The binder covered a patch of the snaclec 6-like protein from Saccostrea where one side of a helix met several loops, a surface mixing hydrophobic side chains with polar and charged ones. All structures and outcomes here came from computation, and none was measured in an experiment.

Target sequence: MSKVSEILFFFVLVSFVHKQGYTAYVCQDGWSGFGEDCYQFLGEFEFIHAVTICANLGANVLELQSSLEEKWVDLQCRIRDCLSGAWLGISDLSEERKFLSVSQARPPQYLHWGWGELFDKNSGENCVALSKRKRAWVTTSCLSKYNIVCKKPMSFI

Starting design, a helical minibinder of 81 residues: DEKKRILFLLKVIRNLLKKIIKKAEGGDEKVKEAKKVYKFVEKVLEGYKDDTIPDVKKARKKLQKAAKKLLKVIEKLEKEK

Backbone model:
């Protein structure tokens, strides 16, 4: 391309980006983006406390939709020094062995149980965490403390 | 559907309270409050038989109240450890 063509292409791109800037999907300050969603990483709390905190922020407790999202969250937890891992917004408290998402009250589509986890599950383990150690989902007591990850869709600005 | 989510979370709170009460040794002052909150949530769920919620705003308020009461129960139990 000639130098004039490159300059015109640059100005067209800058104009297009400027026009799109106020309508682009973004995350607010303090939230991290991945894919089309925004994430806030918070401290350790019990499951119901985590649900309440995320709801007050206009969000949901993390519900993983793909292995790529899970790998990104696992990396974020390691960078941020999460202790044991992060809560997932999934529970079988309403009906034993029937895991439903908190946001939809439906079975999750993506699953990544740790090896033998559901086989070895006991009735006191009705909540689910993304385990830092296992890099997979574990069942655990809903009264345990895990880091909160709140997730909400990106908005137009 | 927000109605399904509210019902699910009310059942989660009720069943968590049931497990808390079962694990506690009977006659404990700490369990007394958990039993009160359990009865409140049970009454709310009874009013929504057949998974029908006529007033979502009212049901959301009842869920928020149940969650707040449960968190107070958990906080009190942790202090008494």
């Amino acid at each position: 391309m000639s130098k004039v063509s490159e300059i015109l292409f640059f100005f067209v791109l800058v104009s297009f980006v400027h026009k799109q800037g106020y309508t682009a999907y973004v995350c607010q300050d303090g939230w991290s983006g991945f894919g089309e969603d925004c994430y806030q990483f918070l401290g350790e709390f019990e499951f119901i406390h985590a649900v309440t905190i995320c709801a007050n922020l206009g969000a949901n407790v993390l519900e993983l939709q793909s292995s790529l999202e899970e790998k990104w969250v696992d990396l974020q937890c390691r960078i941020r020094d999460c202790l044991s891992g992060a809560w997932l917004g999934i529970s079988d408290l309403s009906e034993e062995r029937k895991f439903l998402s908190v946001s939809q009250a439906r079975p999750p589509q993506y699953l990544h149980w740790g090896w033998g986890e559901l086989f070895d599950k006991n009735s006191g383990e009705n909540c689910v965490a993304l385990s830092k150690r296992k890099r997979a989902w574990v069942t655990t007591s809903c009264l345990s403390k895990y880091n909160i990850v709140c997730k909400k869709p990106m908005s137009f600005i | 559907d927000e109605k399904k989510r509210i019902l699910f979370l009310l059942k989660v709170i009720r069943n968590l309270l049931k497990k808390i009460i079962k694990k506690a040794e009977g006659g404990d002052e700490k369990v007394k409050e958990a039993k009160k909150v359990y009865k409140f949530v049970e009454k709310v769920l009874e009013g929504y038989k057949d998974d029908t919620i006529p007033d979502v705003k009212k049901a959301r308020k009842k869920l928020q109240k149940a969650a707040k009461k449960l968190l107070k129960v958990i906080e009190k139990l942790e202090k008494e450890k």

The first variant was K11F, in the binder's helix 1, where Lys11 only grazed the target's Ser94. Predicted affinity was far lower, and the model found no reliable placement for the binder. So faint an original contact did not explain the loss.

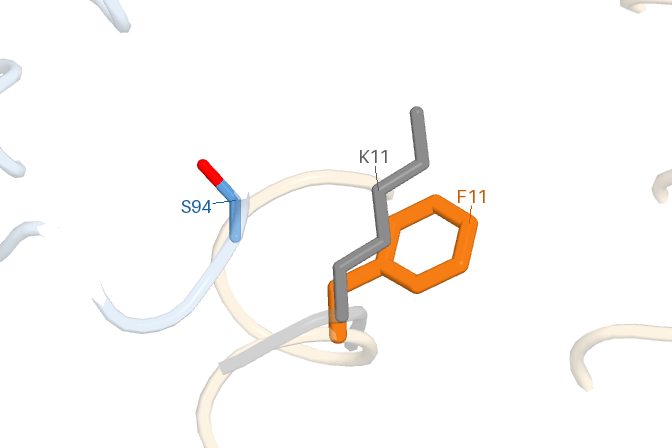
K11F beside the target's Ser94, with the old side chain gray, the new one orange and target residues blue. Dashes in these pictures mark polar contacts in a single prediction; the discussion ignores those that don't recur across predictions.

F8Y altered the binder's Phe8, which lay against Ser94, Leu100, Val102 and Ala105 in the target's loops. It ranked worse. Tyr8 kept those contacts and hydrogen-bonded to the target backbone at Ser91 and Leu100, while the binder's Arg5 gained a bond to the backbone of Val102. Burying a hydroxyl may have cost more than these bonds returned.

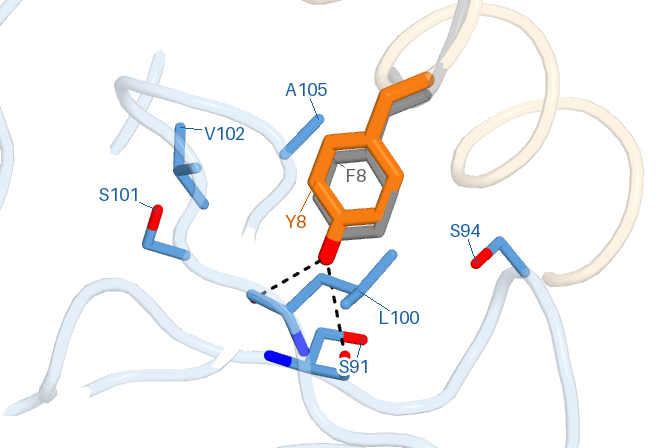
F8Y among the target's Ser91, Ser94, Leu100, Val102 and Ala105.

F8S put a small polar residue in place of the same ring. This variant was much less likely to bind, by the model, and had no dependable pose. Serine presumably left the largely hydrophobic site unfilled.

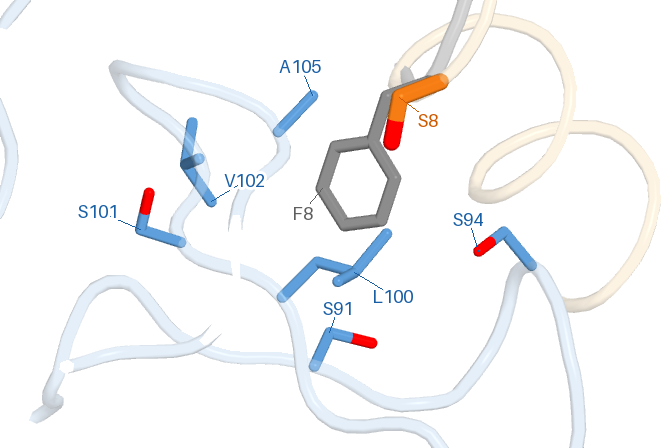
F8S laid onto the earlier pose, near the target's Ser94, Leu100, Val102 and Ala105.

V12I lengthened a helix 1 side chain that rested on the target's Leu93. The edit was predicted to impair binding. Ile12 still touched Leu93 and gained no partner, so its extra carbon may have been hard to accommodate.

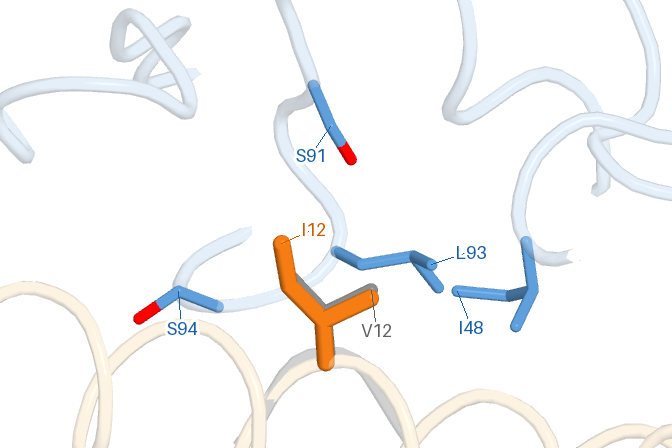
V12I near the target's Ile48, Leu93 and Ser94.

In helix 3, E78W replaced a glutamate that formed a salt bridge with the target's Lys145 but also sat near the like-charged Glu46. The result was a far poorer predicted binder, which the model could not place with confidence. Losing the salt bridge, or adding a bulky ring, probably outweighed any relief from repulsion.

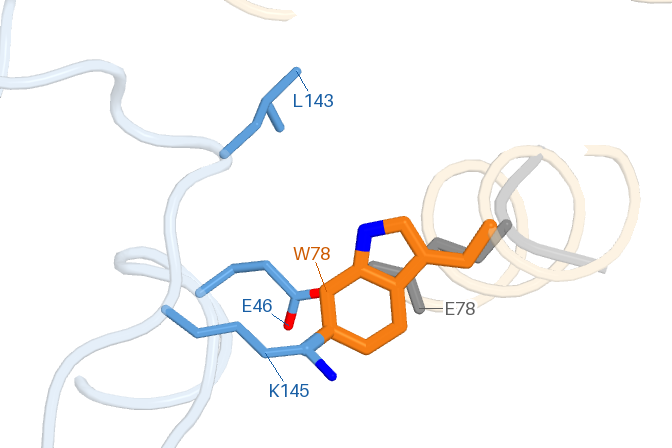
E78W with the target's Glu46, Leu143 and Lys145.

K19Q changed a helix 1 lysine that leaned on the target's Leu93 and hydrogen-bonded to the backbone of Ser123. Predicted affinity was much higher. Gln19 traded both contacts for a hydrogen bond to the target's Asn126. A neutral amide can both donate and accept such bonds, and it may have been cheaper to bury than a charge. The K19Q variant became the best design so far and the basis for further edits.

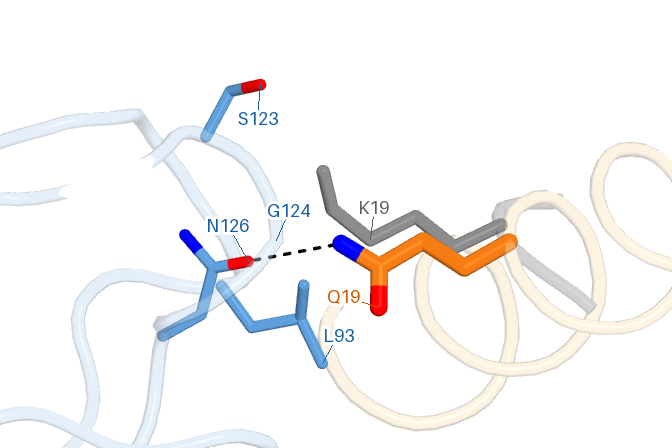
K19Q near the target's Leu93, Ser123 and Asn126.

F8Y was tried again on this background, with Phe8 still against the target's Ser94, Leu100, Val102 and Ala105. The variant was less likely to bind, by the model. Tyr8 made the same backbone bonds to Ser91 and Leu100 but lost Val102. Together, the tyrosine and serine results suggested that the site preferred a large, wholly nonpolar side chain.

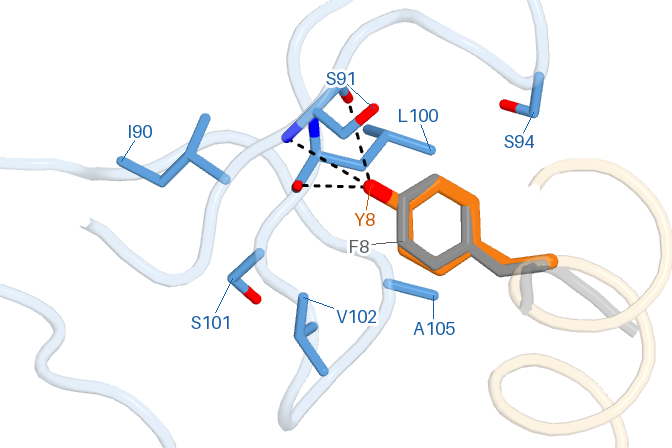
F8Y on the Gln19 background, with the target's Ser91, Ser94, Leu100, Val102 and Ala105.

L16M changed a helix 1 leucine nestled among the target's Leu93, Cys142 and Leu143. It ranked far worse, and no trustworthy pose emerged. Methionine is also hydrophobic, so the site probably depended on leucine's compact, branched shape.

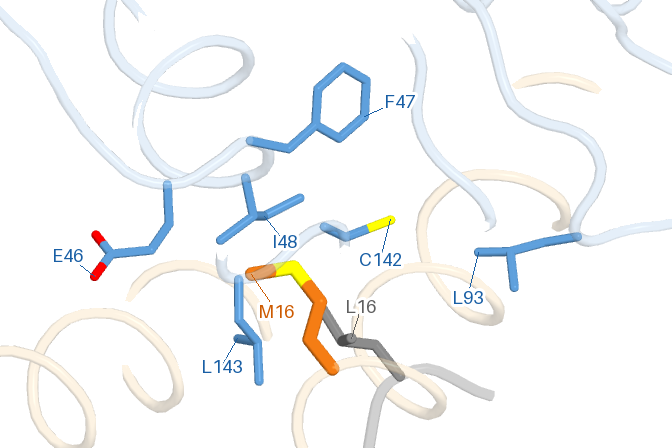
L16M among the target's Phe47, Ile48, Leu93, Cys142 and Leu143.

K11F was also repeated, now with Lys11 resting against the target's Ser94. Predicted affinity was lower. This time Phe11 could be placed, touching Ser94 and nothing more. A small polar neighbor likely offered the ring little, on either background.

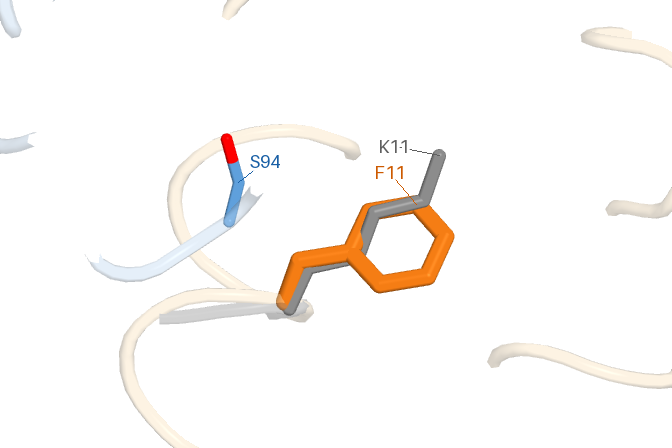
K11F on the Gln19 background, beside the target's Ser94.

K36L lay in helix 2, where Lys36 had no lasting contact with the target. The ranking was essentially unchanged. Leu36 found no partner either, as expected for a position outside the interface, and the edit was not kept.

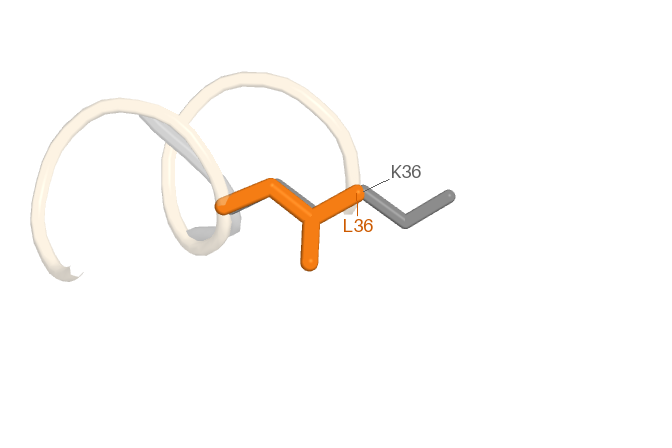
K36L, with no target residue close enough to draw.

L70I moved the branch point of a helix 3 side chain that touched the target's Ile48. This gave a poorer predicted binder. Ile70 reached both Ile48 and Thr52, but the pose shifted. The binder's Arg5 gained Gln104, Leu9 moved from Val102 to Val51, Val12 moved from Leu93 to Val102, and Lys11 left Ser94. With so many contacts exchanged, no single cause stood out.

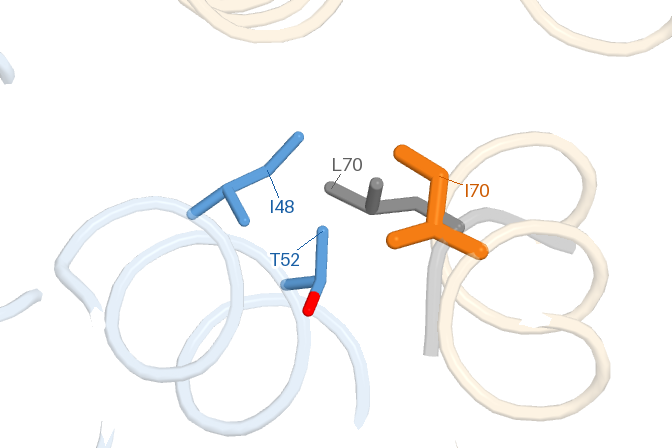
L70I near the target's Ile48 and Thr52, with the old binder laid onto the new pose.

E29Y edited the loop after helix 1, where Glu29 made no stable contact with the target. It was predicted to improve binding greatly. Tyr29 lay against the target's Glu46 and hydrogen-bonded to it, and the pose shifted. The binder's Arg5 gained Gln104, Val12 gained Val102 and Ile13 gained Val51, while Phe8 and Lys11 left Ser94 and Leu9 left Val102. Tyrosine plausibly suited Glu46 by offering a ring and a hydrogen-bond donor in place of a like charge. The design carrying K19Q+E29Y became the best design so far.

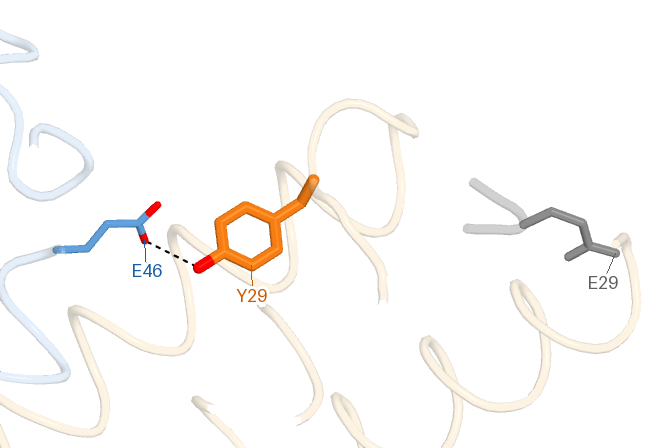
E29Y and the target's Glu46, with the old binder laid onto the new pose.

K43Q replaced a helix 2 lysine that lay along the target's Asn56. Predicted affinity stayed about level. Gln43 hydrogen-bonded to Asn56, apparently an even trade for the lysine's packing, and Lys43 was retained.

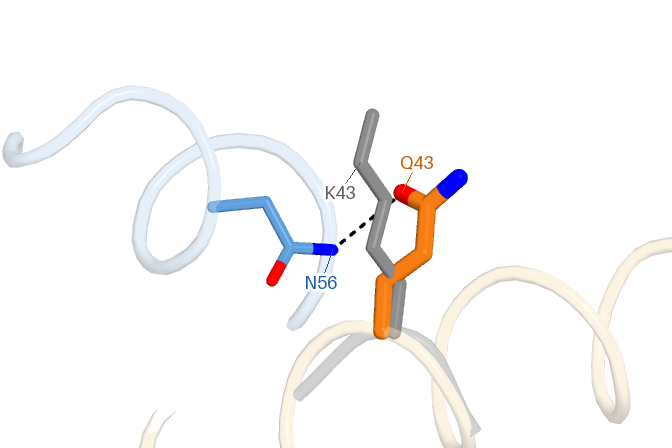
K43Q beside the target's Asn56.

Y29A removed the ring and hydroxyl that engaged the target's Glu46. The variant ranked far worse. Ala29 held no contact, and helix 1 returned toward its earlier partners: Phe8 and Lys11 regained Ser94, and Val12 went from Val102 back to Leu93. The binder's Arg5 also lost Gln104, and Ile13 lost Thr52. Since alanine lacks a charge too, the earlier gain likely came from tyrosine's own contacts, beyond the mere removal of glutamate.

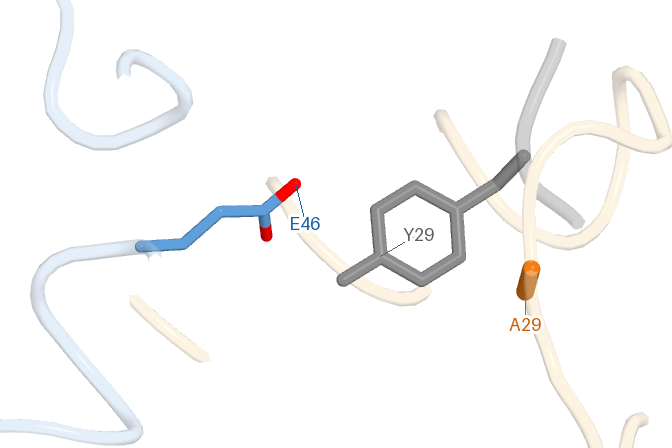
Y29A near the target's Glu46.

V44E put a charge in helix 2, where Val44 touched the target's Thr52 and bonded to Asn56 through its backbone. The edit was predicted to impair binding. Glu44 hydrogen-bonded to Asn56 but gave up Thr52. The binder's Glu33 also came near the like-charged Glu46, and Arg5 lost Gln104. Lost packing and added repulsion may both have contributed.

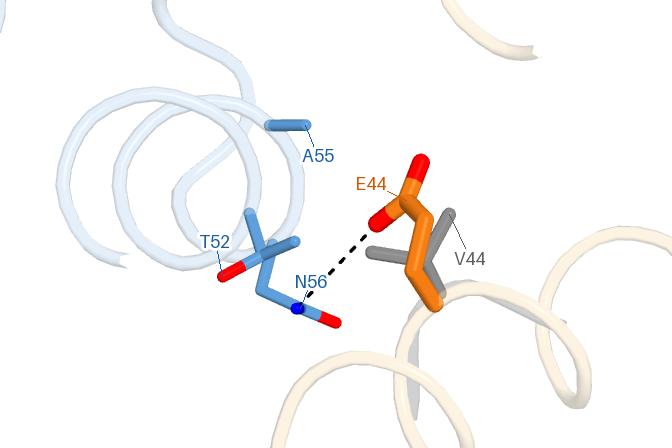
V44E with the target's Thr52, Ala55 and Asn56.

L9I altered a helix 1 leucine that only brushed the target's Val51, Ala55 and Val102. It was less likely to bind, by the model. Ile9 still skimmed Val51 and Val102 but not Ala55, and the binder's Val12 lost Val102. Branching nearer the backbone may have disturbed how the helix sat.

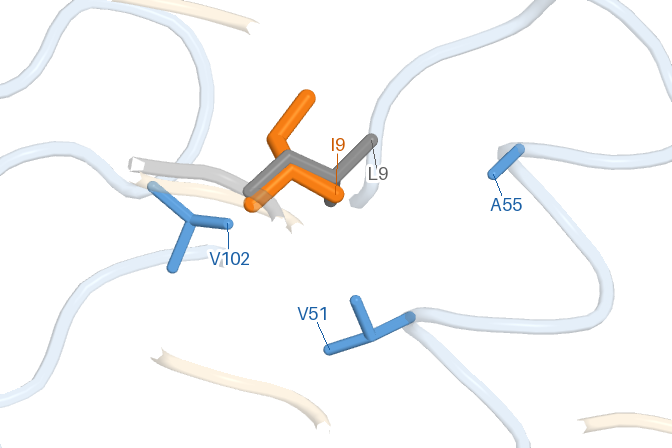
L9I near the target's Val51, Ala55 and Val102.

The best design overall carried K19Q+E29Y. It ranked far better than the start, and its interface was predicted with confidence.

Final sequence: DEKKRILFLLKVIRNLLKQIIKKAEGGDYKVKEAKKVYKFVEKVLEGYKDDTIPDVKKARKKLQKAAKKLLKVIEKLEKEK

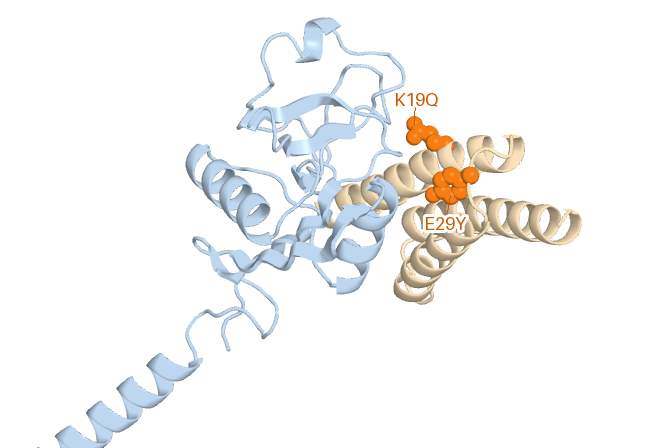
The final complex, with the target pale blue, the binder pale orange and the side chains that differ from the start as orange spheres.

Against this target, the predictions favored a hydrophobic core with well-matched polar contacts around it. Binder helix 1 supplied Phe8 for the target's Leu100, Val102 and Ala105, the small Val12 for Val102, and the branched Leu16 for Phe47, Ile48, Leu93 and Cys142. The binder's Ile13, Leu17, Ile20, Val37 and Phe40, never varied, joined Val44 in covering the target's helix. The large predicted gains came from a neutral amide at binder position 19, facing Asn126, and a tyrosine at 29, facing Glu46.

The predictions argued against polar groups at binder position 8, a phenylalanine at 11, a negative charge at 44, and a tryptophan in place of the starting salt bridge at 78. Even conservative hydrophobic swaps at 9, 12, 16 and 70 lowered predicted affinity, so side-chain shape appeared to matter, and an added hydrogen bond alone did not ensure a better predicted binder.